The target was the small ribosomal subunit protein bS20 from a Planctomycetota bacterium. The site lay mostly along its helices, where hydrophobic side chains sat among polar and basic ones.

Target sequence: MANSLQAKKRIRQNEKSRLRNKGAKSEIKTLTKKFHSMVESQDKAGAESAFQELSSCLDKAAKNNLYHRNNIARQKSTIAGLLAGLNG

Starting design, a 78-residue minibinder: SEEERFLRQLNEILRHVEEAAKYLPSPEVKERLRDFARRRGNEIAEDIRNRRYKSPKDMMRRLLRFQIELHLIILDDD

Computed backbone of the complex, before any changes:
Amino acid sequence: MANSLQAKKRIRQNEKSRLRNKGAKSEIKTLTKKFHSMVESQDKAGAESAFQELSSCLDKAAKNNLYHRNNIARQKSTIAGLLAGLNG
Amino acid sequence: SEEERFLRQLNEILRHVEEAAKYLPSPEVKERLRDFARRRGNEIAEDIRNRRYKSPKDMMRRLLRFQIELHLIILDDD
Repeated sequence: MANSLQAKKRIRQNEKSRLRNKGAKSEIKTLTKKFHSMVESQDKAGAESAFQELSSCLDKAAKNNLYHRNNIARQKSTIAGLLAGLNG
Repeated sequence: SEEERFLRQLNEILRHVEEAAKYLPSPEVKERLRDFARRRGNEIAEDIRNRRYKSPKDMMRRLLRFQIELHLIILDDD
């Protein structure tokens, strides 16, 4: 039997988490578009720097359970391999 | 061979798509992801098999773009 105060606390905590997750997804999207732009312009150093920023943001998102860790690890590995081949 | 290497990279991206789809809550985003992956993936596979690319780096850039586009669809999972 949950009381109304516990239910209200859970609602507030869920909303705070939802807003944080939305902000994190927006940041990842922005960094992904930045990375894409650097790759399309063939800016080698810019693409590498943007990937490092994106990678850090993806690691944080995985730690916060926004995305599954295995999915994040595979995405990073695939991108890193392709970028290394492209820039090499 | 170069063809084998590129097809291996493409197949890894496609396998990743199926794994990522398992964790998407929106049926609409799942369908968009799978439909895009199928159509663009088939197009890239045909280009690899028929050597329809200007250089190996051109194909690597197209594979990277494919991965980025898939990533953006996954992020639209609002």

The binder met this site mainly through helix 3, with helix 1 alongside. All structures and binding outcomes here were predicted from models, not measured. Each variant was compared with the parent, the best design up to that point.

## K57E and I74P

We began with K57E and I74P. Binder Lys57 had rested on target Leu86 and hydrogen-bonded to the Gly88 backbone, while binder Ile74 grazed target Gln75. The pair was predicted to leave a far weaker binder, with no reliable pose. Proline probably disrupted helix 3, although the charge reversal could also have contributed.

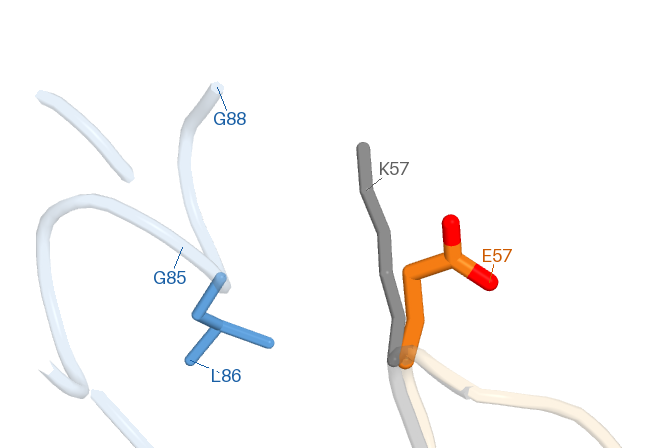
K57E overlaid on the parent's pose near target Leu86 and Gly88, with the old side chain gray, the new one orange and target residues blue. In every panel, a dashed line is a polar contact in that particular model; the text follows the consensus of the predictions, so the two can differ.

## Y23F and L75P

Next came Y23F and L75P. Binder Tyr23 had touched target His68, and binder Leu75 had covered target Ile28, Lys29 and Tyr67. This variant was expected to bind far less avidly than the parent. No convincing complex emerged. I suspected the proline, which removes both a large side chain and a backbone hydrogen-bond donor, but it was not tested alone.

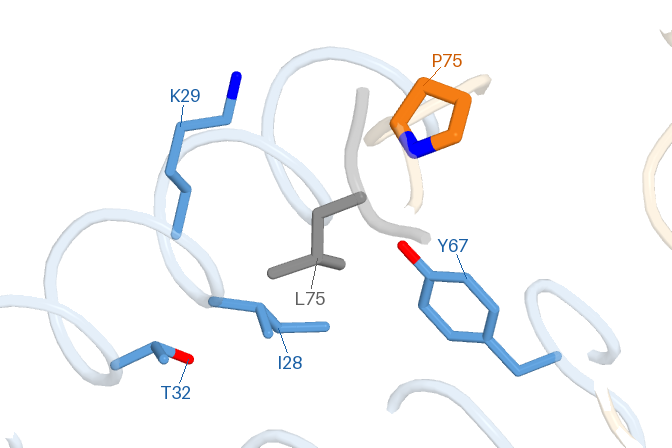
L75P overlaid on the parent's pose near target Ile28, Lys29 and Tyr67.

## H71E and L75E

H71E and L75E replaced the binder histidine lying against target Thr32, Leu58 and Gln75, and that same leucine. The modelled interaction was severely undermined, and the binder's placement became uncertain. Despite nearby target lysines, burying carboxylates against largely nonpolar surface was probably costly.

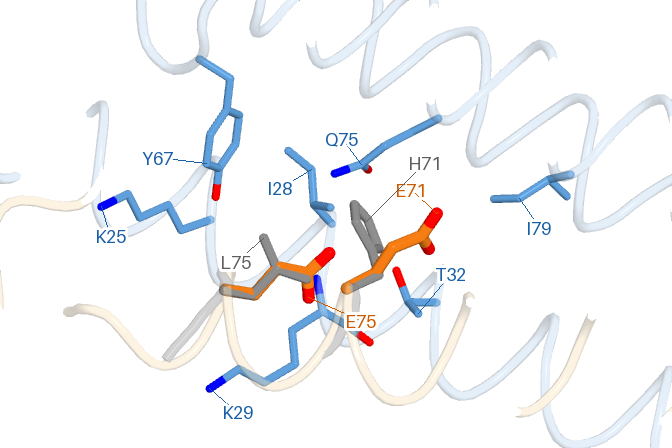
H71E and L75E overlaid on the parent's pose near target Ile28, Lys29, Thr32 and Gln75.

## H71F

H71F changed only the histidine facing target Thr32, Leu58 and Gln75. The result was a tighter predicted binder. Phenylalanine kept the Leu58 and Gln75 contacts and reached target Ile72, suggesting that this recess preferred a nonpolar occupant. This variant became the parent.

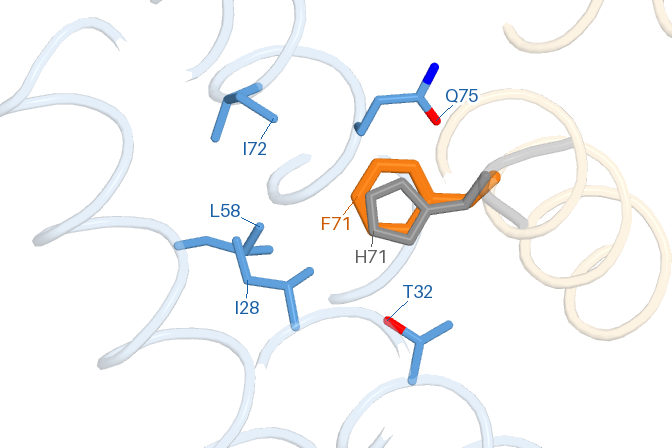
H71F among target Thr32, Leu58, Ile72 and Gln75.

## E69D

E69D shortened a binder glutamate that only brushed target His36. The prediction classed it as affinity-reducing. Aspartate made no lasting target contact, and binder Leu75 lost touch with target Thr32. Aspartate's poorer helix propensity may have mattered, since the contacts explained little. We kept the parent.

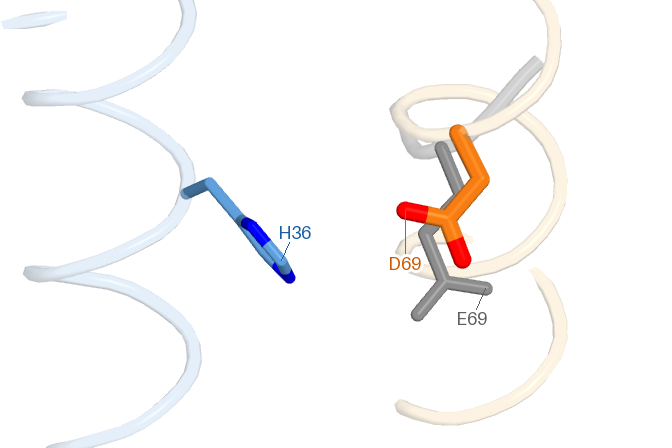
E69D beside target His36.

## Y23S and F71L

Y23S and F71L shrank the binder's aromatics against target His68 and against target Leu58, Ile72 and Gln75, respectively. The modelled grip tightened. Serine still touched His68, leucine retained Gln75, and the backbone of binder Leu75 gained a hydrogen bond to target Tyr67. Smaller side chains may have let the helices settle better, though neither mutation could be credited alone. Both were carried forward.

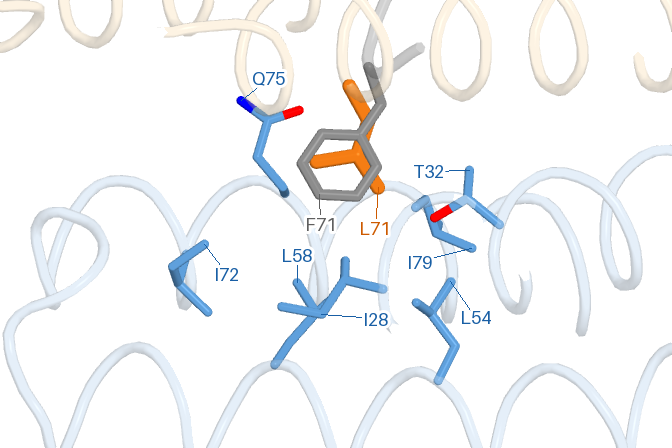
F71L among target Thr32, Leu58, Ile72 and Gln75.

## I68Q

I68Q altered the binder isoleucine nestled against target Phe35 and His36. Swapping in glutamine gave a much weaker predicted binder. It kept Phe35 but exchanged His36 for Thr32. A flexible, polar amide was presumably a poor substitute for compact hydrocarbon here.

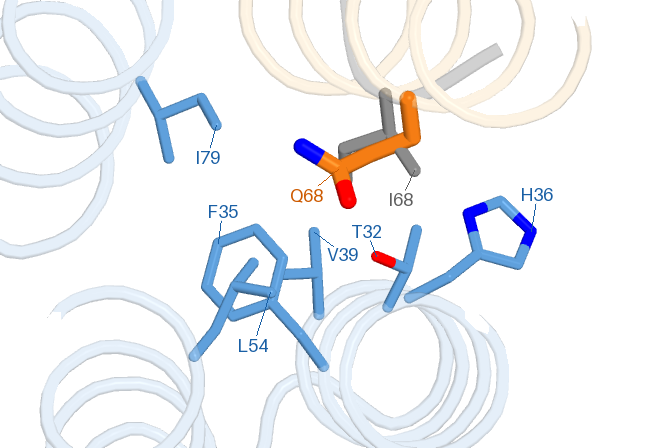
I68Q near target Thr32, Phe35 and His36.

## L64A and D76S

We then tried L64A and D76S. Binder Leu64 had sat among target Phe35, Val39, Ile79, Leu82 and Leu83, and binder Asp76 had formed a salt bridge with target Lys29. The variant was expected to bind far less avidly, and no dependable pose was found. Emptying the hydrophobic pocket seemed a likely cause, but the salt bridge was removed too.

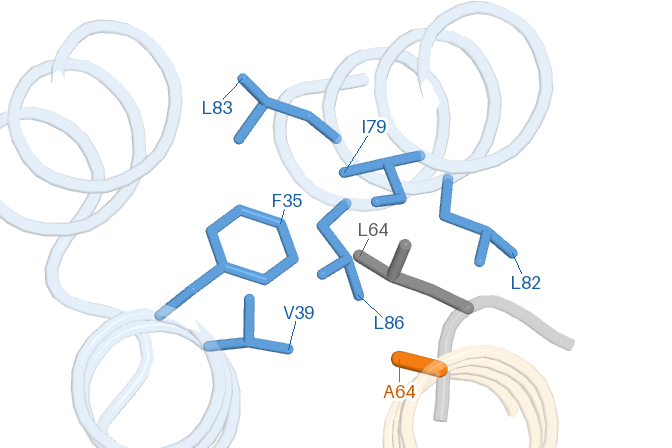
L64A facing target Phe35, Val39, Ile79, Leu82 and Leu83.

## R61Q and L64I

R61Q and L64I changed the binder arginine lying on target Gln42 and Leu86, and the same pocket leucine. The predicted interaction was roughly preserved. Glutamine hydrogen-bonded to the backbone of target Val39, while isoleucine contacted Val39, Leu82 and Leu86. The pocket apparently tolerated a similar aliphatic side chain in this pairing, but the parent stayed.

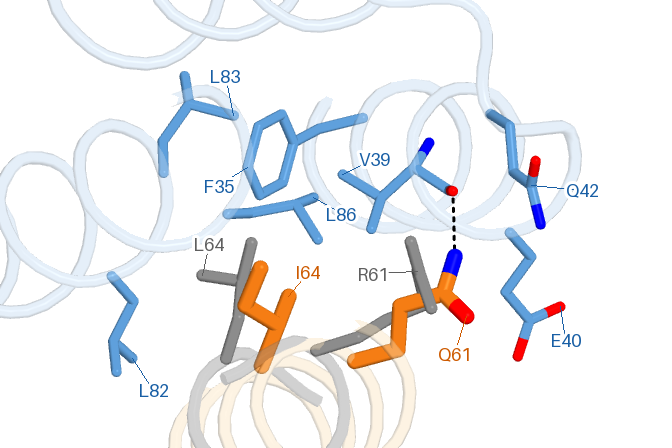
R61Q and L64I near target Val39, Gln42, Leu82 and Leu86.

## R65I

R65I replaced the binder arginine that formed a salt bridge with target Glu40. The resulting binder was computed to be tighter than the parent. Isoleucine lay against target Val39 and Glu40, and binder Ile68 now reached Val39 too. Extending the hydrophobic patch seemed worth more than a probably exposed ion pair. This became the new parent.

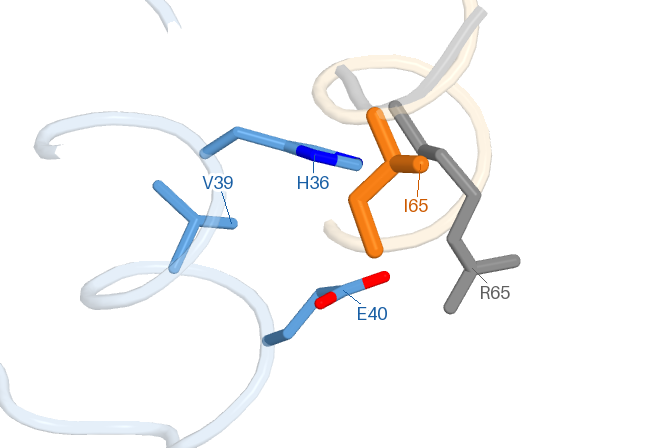
R65I beside target His36, Val39 and Glu40.

## E19Q

E19Q neutralized a glutamate on binder helix 1 that lightly touched target Asn71 and Arg74. It was predicted to be about affinity-neutral. Glutamine leaned on Arg74, so the negative charge apparently added little at this edge. We did not adopt it.

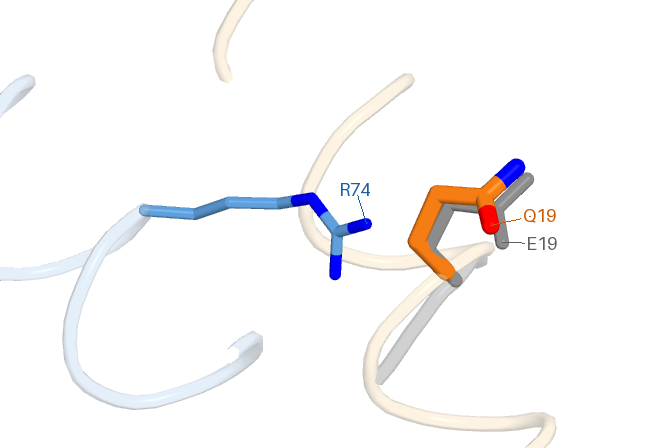
E19Q beside target Arg74.

## R61N and I65V

R61N and I65V shortened the binder side chains against target Gln42 and Leu86, and against Val39 and Glu40, respectively. The predicted grip loosened. Asparagine kept only Leu86, and valine merely skimmed His36, Val39 and Glu40. Lost reach at either position could have explained it.

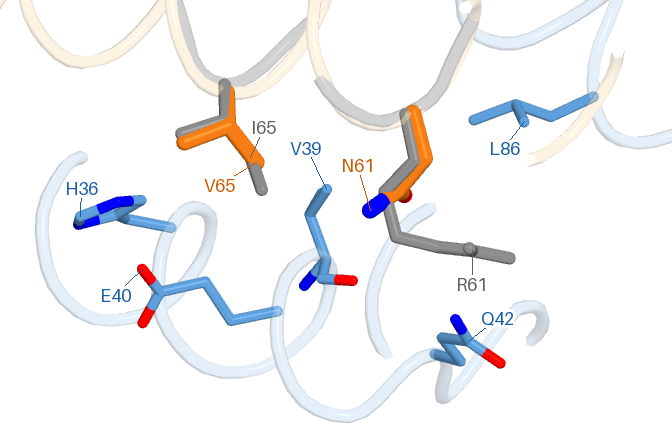
R61N and I65V near target Val39, Glu40, Gln42 and Leu86.

## A20N and L71Q

A20N and L71Q put amides where binder Ala20 had grazed target Asn71 and binder Leu71 had contacted target Thr32 and Gln75. Together they left a weaker binder in the model. The new side chains hydrogen-bonded to Asn71 and Gln75, respectively, but the pose shifted and binder Ser23 lost target His68 and Asn71. The new bonds apparently did not repay the disturbed fit.

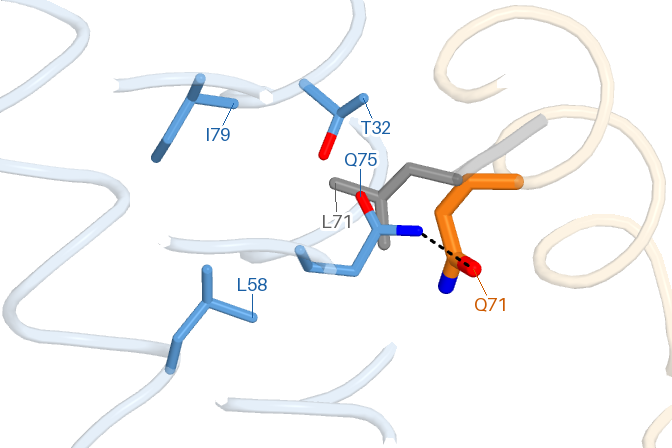
L71Q among target Thr32, Leu58, Gln75 and Ile79.

## L63R

L63R replaced a binder leucine at the fringe of target Leu82. This variant was predicted to bind less avidly than the parent. Arginine made fuller contact with Leu82, but binder Gln9 lost its own contact there. The long, charged side chain may have disturbed packing between the binder's helices.

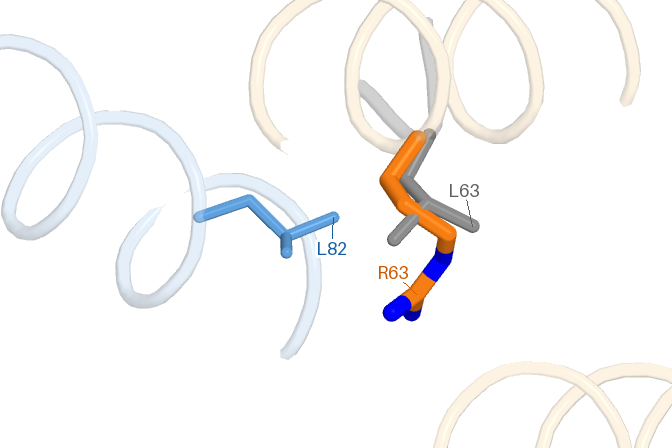
L63R beside target Leu82.

## L64K

L64K changed only the leucine surrounded by target Val39, Ile79, Leu82 and Leu83. The modelled interaction was badly undermined. Lysine lay instead on target Thr78, Gly81 and Leu82, and the binder shifted, pulling its Ser23 off the target. The pocket probably could not accommodate a charge.

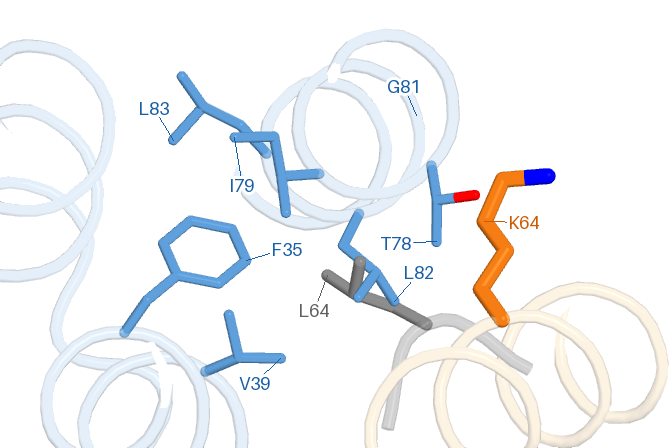
L64K near target Val39, Thr78, Ile79, Gly81 and Leu82.

## I68Y

I68Y enlarged the binder side chain against target Phe35, His36 and Val39. The result was a far looser predicted binder. Tyrosine contacted only Thr32, and binder Ile65 lost target Val39. Taken with the glutamine result, this suggested that the position needed a compact, nonpolar shape.

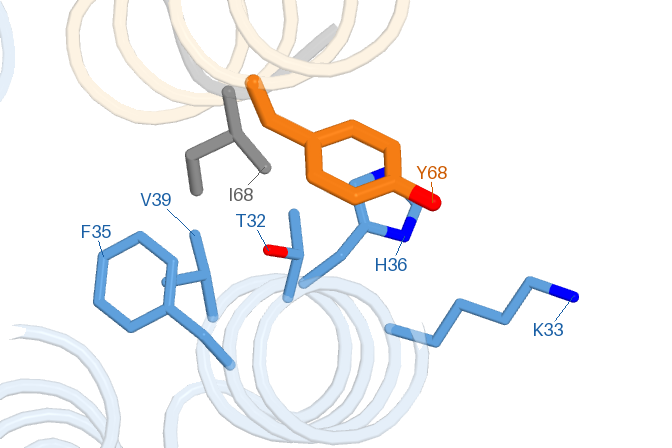
I68Y near target Thr32, Phe35, His36 and Val39.

## The design and its target

The best design overall was the R65I variant, which differed from the start by Y23S, R65I and H71L. It was predicted to bind far better than the starting design, with a confidently modelled interface.

Final sequence: SEEERFLRQLNEILRHVEEAAKSLPSPEVKERLRDFARRRGNEIAEDIRNRRYKSPKDMMRRLLIFQIELLLIILDDD

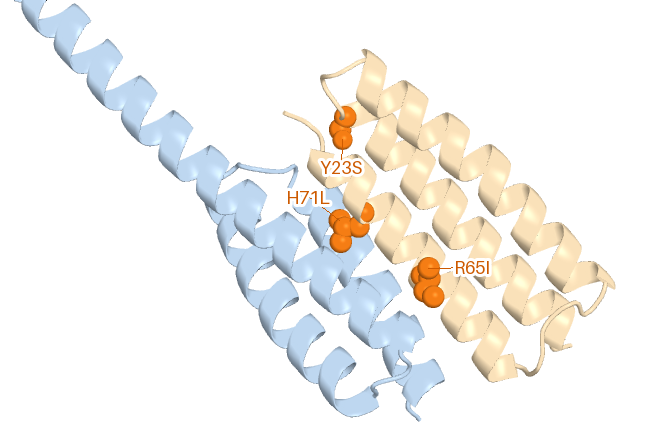
The whole final complex, with the target pale blue, the binder pale orange and the side chains that differ from the start as orange spheres.

The predictions favored an unbroken hydrophobic face on binder helix 3. Position 64 needed leucine or a similar side chain for the pocket around target Val39, Ile79 and Leu82. Isoleucine suited position 68, against target Phe35 and His36, and position 65, against target Val39. Position 71 did best with a nonpolar residue near target Gln75, and leucine at 75 covered target Ile28 and Tyr67. At the edges, the best design paired Ser23 with target His68 and Asn71, Lys57 and Arg61 with target Leu86, and Asp76 with target Lys29, though none of these was tested alone.

The predictions argued against prolines in helix 3, charged or polar replacements along its hydrophobic face, a bulky ring at 68, and shortening the side chains at 61 and 65 together. Overall, they favored a close nonpolar fit over extra hydrogen bonds or salt bridges.